The target was the DUF3892 domain-containing protein from Pseudomonadota.

Target sequence: MNVQVQTKTIQIRCIRKSDRQNPHERITHVGGIEDGGWCISQEVAIAHIESRAWRFWVSRAGFPSVWVVVAVSRSGNKYLKTEGDGESLNNLLSLPECPQT

Starting nanobody, numbered sequentially along the chain: EVQLVESGGGLVQPGGSLRLSCAASGFSLSDSMTSWVRQAPGKGLEWIGTIVDEENINYNPSLKSLVTISRDNSKNTLYLQMNSLRAEDTATYYCAAHDGADLVYGGNGMDYWGQGTTVTVSS

All structures and outcomes described here are computational predictions, and none has been tested by experiment.

## Variant 1: Y59H/Y105V

The binder's Tyr59, in CDR2, only grazed target Gly62. Its Tyr105, in CDR3, hydrogen-bonded to target Glu50, Lys78 and the Val70 backbone, and lay against Val70 and Val72. The pair of substitutions was computed to be about neutral, leaving the starting design as the incumbent. Val105 lost the hydrogen bonds but rested on target Val70, Ala71 and Val72, so nonpolar contact may have compensated.

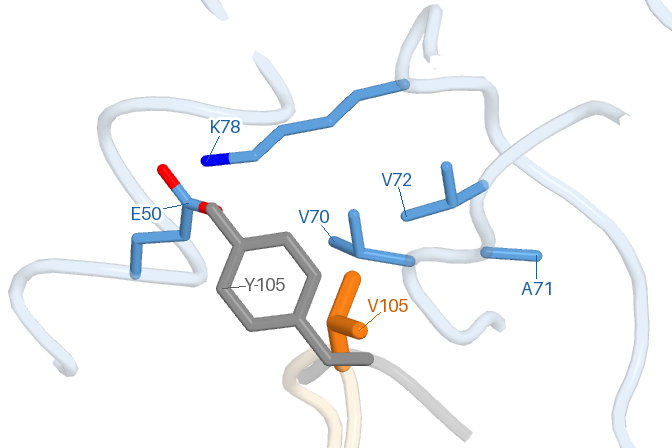
Y105V beside target Glu50, Val70, Ala71, Val72 and Lys78, with the old side chain gray, the new one orange and target residues blue. Here and below, any dashes link polar atoms that lie close in one sampled model; only those that persist from model to model count as bonds in the text.

## Variant 2: Y59H

Alone, this substitution altered just the glancing contact with target Gly62. It too was computed to be neutral. His59 found no steady partner, suggesting that this position contributed little directly.

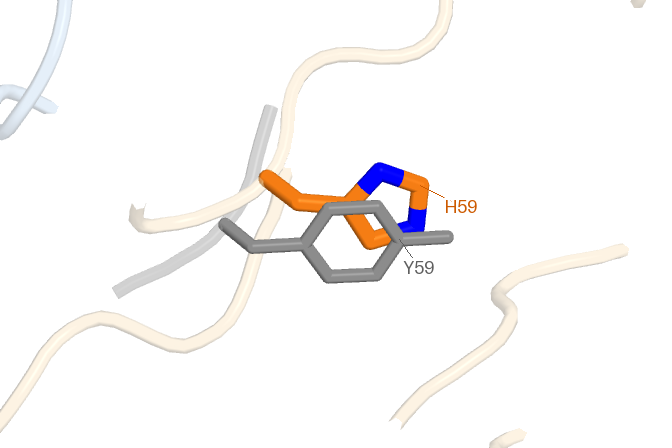
Y59H, with no target residue close enough to be drawn.

## Variant 3: M33N/L103E

Binder Met33, in CDR1, sat against target Trp57, Ser65, Val66 and Trp67. Binder Leu103, in CDR3, touched target Arg55, Trp67 and Val69 and paired backbones with Val70. The variant was computed to be strongly unfavorable and could not be placed reliably. Polar groups probably suited these largely hydrophobic patches poorly, though neither substitution was tried alone.

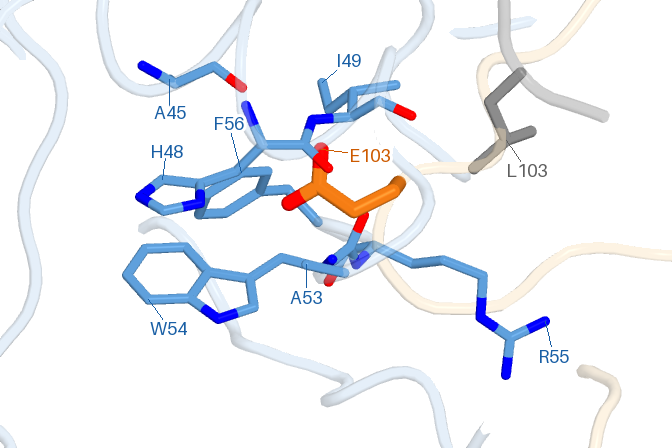
L103E laid onto the incumbent's pose, near target His48, Ile49, Trp54, Arg55 and Phe56.

## Variant 4: M33F/N56W

Aromatic residues replaced the binder's Met33 and CDR2 Asn56, which both leaned on target Trp57. The result was computed to be highly unfavorable, with no dependable binding geometry. Two bulky, rigid side chains may have crowded that tryptophan.

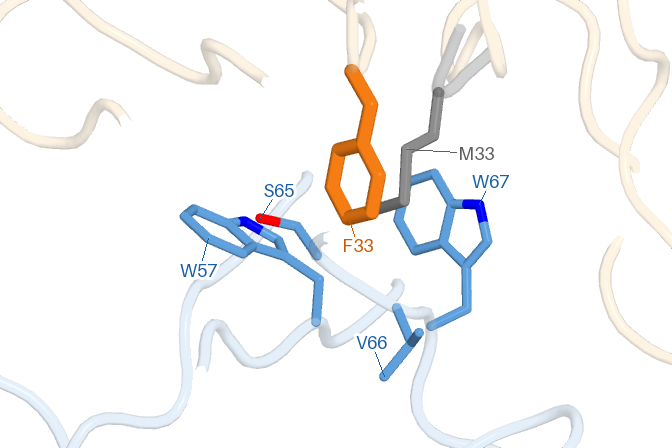
M33F with target Trp57, Ser65, Val66 and Trp67.

## Variant 5: N58V/Y105L

Binder Asn58, in CDR2, hydrogen-bonded to target Ser59, Ser65 and the Phe63 backbone, while binder Tyr105 bonded to target Glu50 and Lys78. Replacing both was computed to be strongly unfavorable, and the pose became uncertain. Since position 105 had tolerated valine, losing the asparagine's hydrogen bonds was the likelier cause.

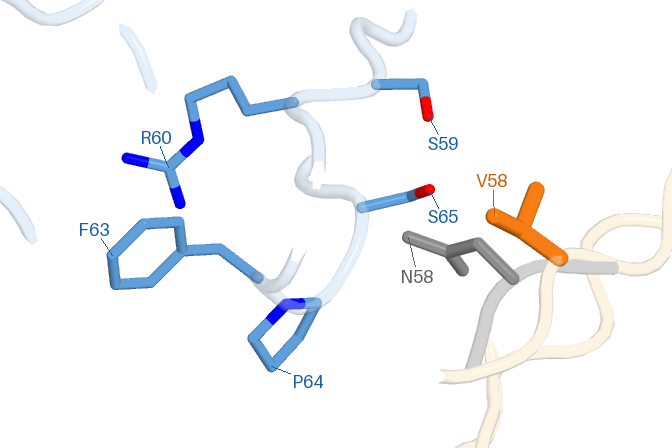
N58V with target Ser59, Arg60, Phe63, Pro64 and Ser65.

## Variant 6: N108G

In CDR3, Asn108 brushed target Glu83 and Gly84. Removing its side chain was computed to be neutral. Gly108 still skimmed target Glu83, so the amide appeared dispensable.

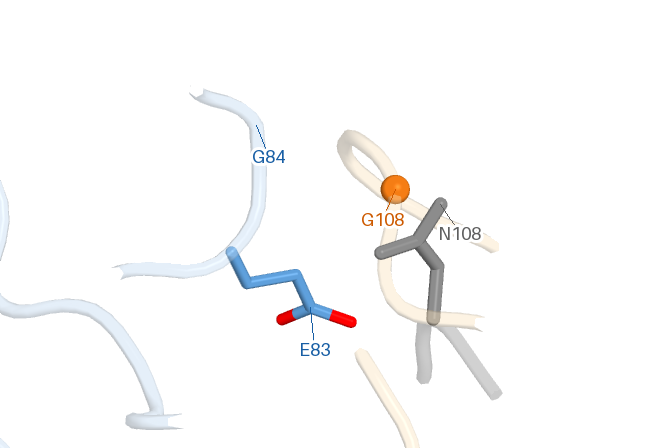
N108G near target Glu83 and Gly84.

## Variant 7: Y59G/G100F

Binder Tyr59 lightly touched target Gly62, and the backbone of CDR3 Gly100 hydrogen-bonded to target Arg55. The combination was computed to be unfavorable. No trustworthy pose emerged to explain why, but both adding and removing a glycine can change the shapes a loop prefers.

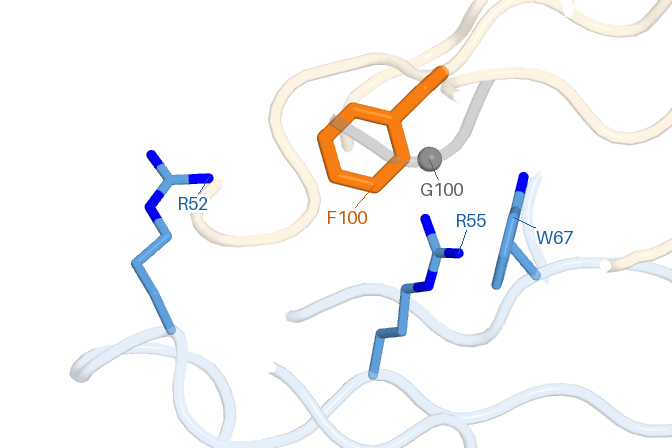
G100F near target Arg52, Arg55 and Trp67.

## Variant 8: N58R

This substitution isolated binder Asn58, the partner of target Ser59, Phe63 and Ser65. It was computed to be highly unfavorable, and the complex was poorly defined. Arginine can donate hydrogen bonds, but it was probably too long for a site that fitted a short amide.

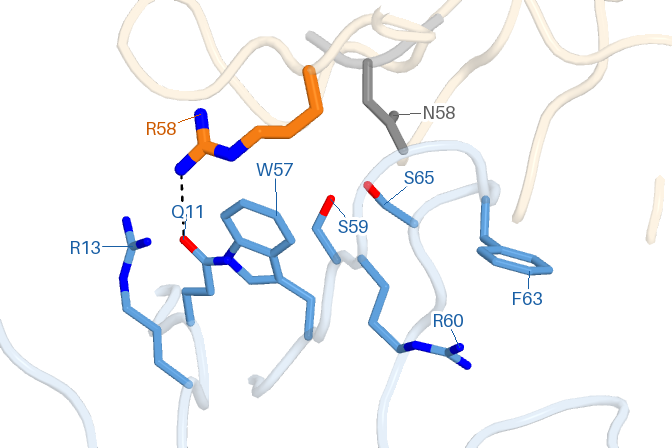
N58R among target Gln11, Arg13, Trp57, Ser59, Arg60, Phe63 and Ser65.

## Variant 9: M33V

Valine shortened the binder side chain that reached target Trp57, Ser65, Val66 and Trp67. The change was computed to be strongly unfavorable and left the binder's placement in doubt. Hydrophobicity alone seemed insufficient here, perhaps because valine was too small to fill the space.

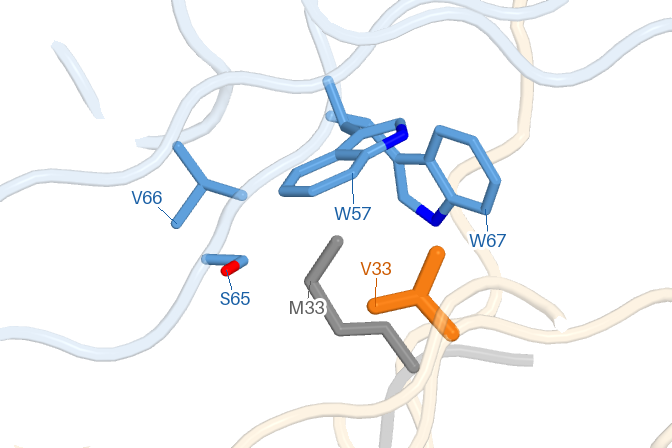
M33V facing target Trp57, Ser65, Val66 and Trp67.

## Variant 10: H98K/G109Y

In CDR3, His98 made a backbone hydrogen bond to target Trp67, and Gly109 grazed target Glu83. The pair was computed to be favorable and became the incumbent. Lys98 kept the backbone bond and settled against target Glu83 in a salt bridge, whereas Tyr109 only brushed that glutamate. Binder Tyr105 also gained contact with target Ala71. Lysine, more reliably charged than histidine, offers a plausible explanation, but the two substitutions were never separated.

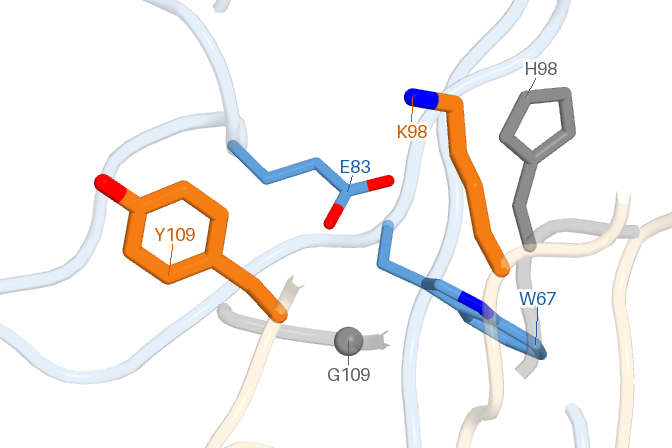
H98K/G109Y with target Trp67 and Glu83.

## Variant 11: M33I

Binder Met33 still lay on target Trp57, Ser65, Val66 and Trp67. Isoleucine was computed to be favorable and was carried forward with H98K/G109Y. It kept all those contacts except Trp57. Meanwhile, binder Thr50 reached target Ser65, and binder Gly100 lost its bond to target Arg55. With one more carbon than valine and less flexibility than methionine, isoleucine may have fitted the space more snugly than either.

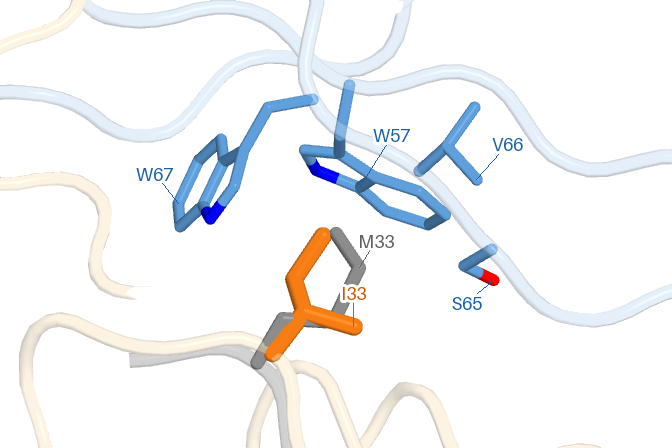
M33I facing target Trp57, Ser65, Val66 and Trp67.

## Variant 12: N56Y/D102Q

Binder Asn56 rested on target Trp57, and CDR3 Asp102 formed a salt bridge with target Arg52. This variant was computed to be unfavorable. Tyr56 kept the tryptophan contact and added a hydrogen bond to target Ser59, while Gln102 hydrogen-bonded to target Arg52. Binder Tyr105, however, lost contact with target Ala71 and Val72. That rearrangement may have outweighed the gains, although the contacts gave no clear explanation.

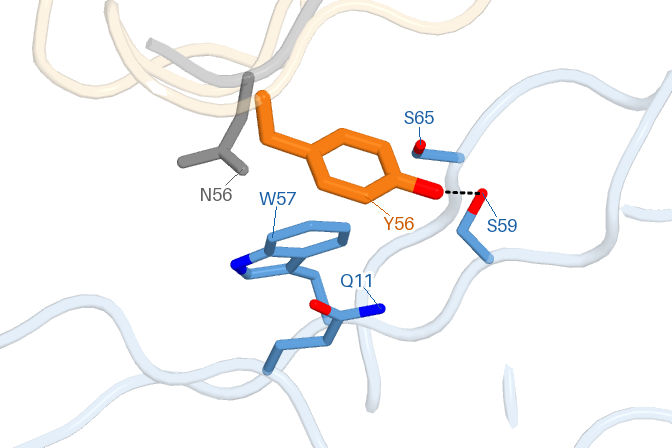
N56Y near target Gln11, Trp57, Ser59 and Ser65.

## Variant 13: N58Y

In the incumbent, Asn58 hydrogen-bonded to target Ser65 and the Phe63 backbone. Tyrosine was computed to be strongly unfavorable. Its ring lay on target Trp57 without making either bond, and binder Thr50 lost touch with target Ser65. Aromatic contact apparently could not replace the polar network.

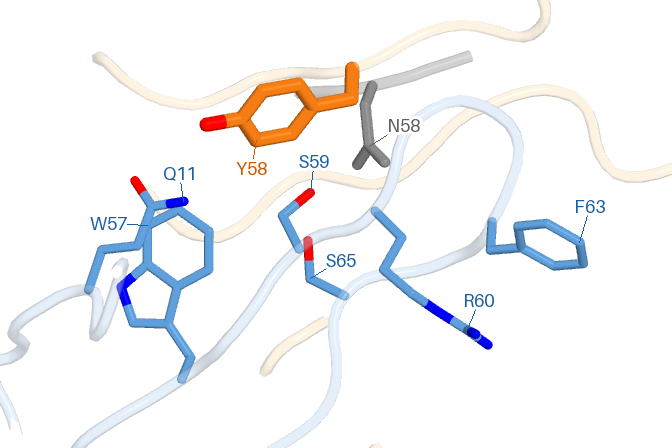
N58Y among target Gln11, Trp57, Ser59, Arg60, Phe63 and Ser65.

## Variant 14: D102N

Asparagine preserved the size of binder Asp102 but removed the charge that paired with target Arg52. The substitution was computed to be favorable and joined the incumbent. Asn102 scarcely touched the arginine. The backbone bond to target Val70 passed from binder Leu103 to Val104, and binder Tyr105 left target Ala71 and Val72 to pack against and hydrogen-bond with Glu50. Releasing the salt bridge may have let CDR3 settle better, though a similar backbone shift had accompanied the unfavorable N56Y/D102Q.

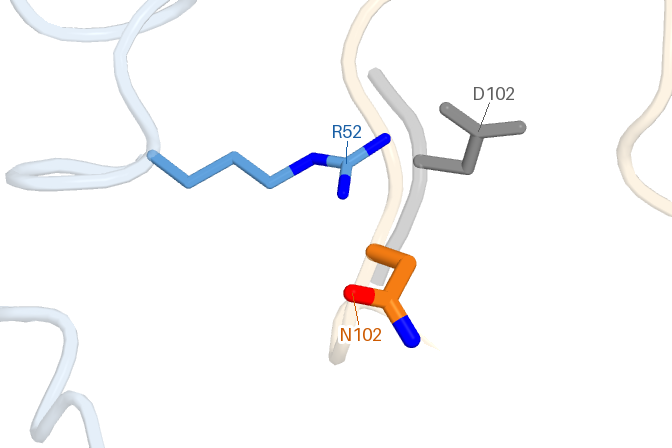
D102N beside target Arg52.

## Variant 15: T50V

In CDR2, Thr50 sat against target Pro64 and Ser65. Exchanging its hydroxyl for a methyl group was computed to be unfavorable. Val50 kept both neighbors, so local contacts did not explain the result. The cost may have arisen in CDR3, where Val104 lost its backbone bond to target Val70 and Tyr105 let go of target Glu50.

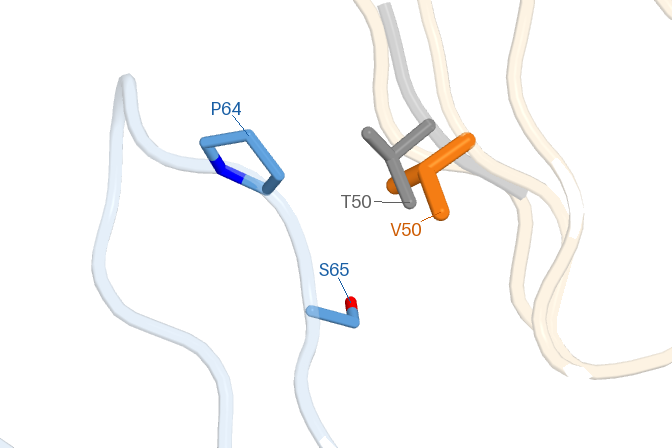
T50V beside target Pro64 and Ser65.

## Variant 16: V52Y/K98F

CDR2 Val52 touched target Trp57, while binder Lys98 by now held only its backbone bond to target Trp67. The double substitution was computed to be highly unfavorable and yielded no credible pose. Either ring might have been too bulky for its site.

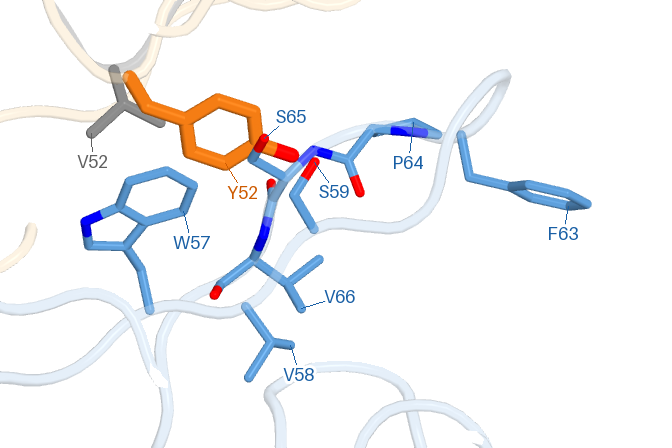
V52Y laid onto the incumbent's pose, near target Trp57 through Ser59 and Phe63 through Val66.

## Variant 17: G106V

CDR3 Gly106 skimmed target Val69, Val70 and Glu83. Valine was computed to be neutral and was not retained. It made only faint contact with the two target valines, while backbone pairing with target Val70 moved from binder Val104 to Leu103 and Tyr105. These exchanges seemed to balance.

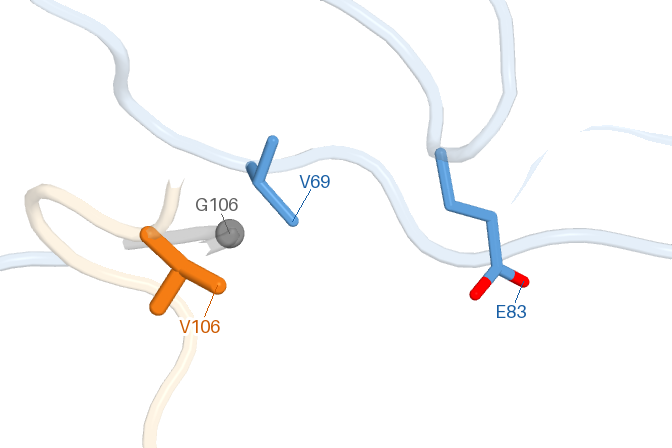
G106V near target Val69 and Glu83.

## Variant 18: T50Q/G100V

Binder Thr50 adjoined target Pro64 and Ser65, and binder Gly100 lightly touched target Arg55 and Trp67. Enlarging both was computed to be strongly unfavorable, with no reliable placement. Glutamine may have crowded its neighbors, or valine may have strained CDR3.

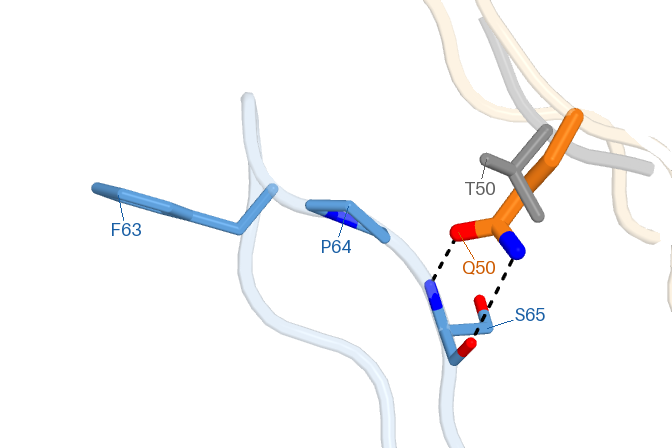
T50Q with target Phe63, Pro64 and Ser65.

## Variant 19: N58Y

This substitution recurred in the incumbent carrying D102N, where Asn58 bonded to target Ser59, Ser65 and the Phe63 backbone. It was again computed to be strongly unfavorable. Tyr58 traded those bonds for contact with target Trp57, and binder Thr50 and Pro61 lost their packing on the target. The ring probably pushed this part of the interface apart.

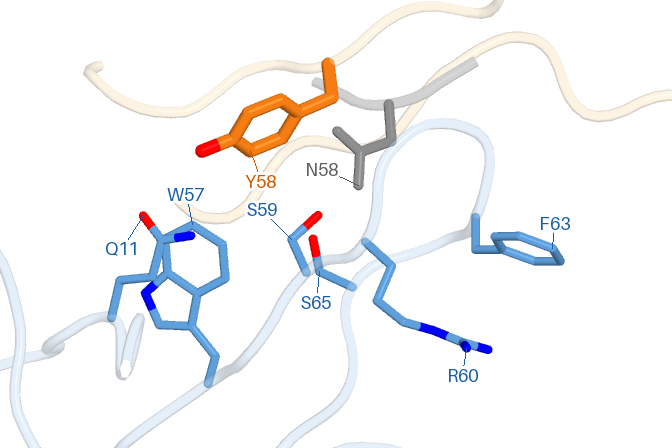
N58Y with target Gln11, Trp57, Ser59, Arg60, Phe63 and Ser65.

The best design of the series was variant 14, carrying M33I/H98K/D102N/G109Y. It was computed to be far more favorable than the start, with moderate confidence in its predicted interface.

Final sequence: EVQLVESGGGLVQPGGSLRLSCAASGFSLSDSITSWVRQAPGKGLEWIGTIVDEENINYNPSLKSLVTISRDNSKNTLYLQMNSLRAEDTATYYCAAKDGANLVYGGNYMDYWGQGTTVTVSS

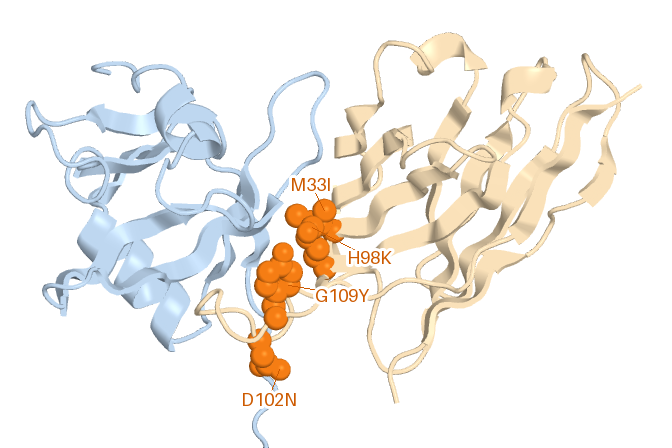
The whole final complex, with the target pale blue, the binder pale orange and the side chains that differ from the start as orange spheres.

Against this target, the predictions favored a short amide at binder position 58, hydrogen-bonded to target Ser59, Ser65 and the Phe63 backbone. Every variant that replaced this asparagine fared far worse. At binder position 33 they favored a medium-sized hydrophobic residue against target Ser65, Val66 and Trp67, with isoleucine ahead of methionine and valine far behind. Nearby, threonine was preferred to valine at binder position 50. Framework Trp47, which was never varied, covered target Gly62 through Pro64.

In CDR3, the favored arrangement put hydrophobic Leu103 on target Trp67 and Val69 and paired the loop's backbone with target Val70. Neutral asparagine at binder position 102 outranked a salt-bridging aspartate. Binder Lys98 and Tyr109 were favored as a pair near target Glu83, although the lysine's salt bridge did not persist in the final model. Binder positions 59, 105, 106 and 108 each tolerated a substitution without benefit.

The predictions also argued against polar residues at binder positions 33 and 103 together, added aromatic bulk around target Trp57, and larger residues in place of binder Gly100, though most of that evidence came from paired substitutions.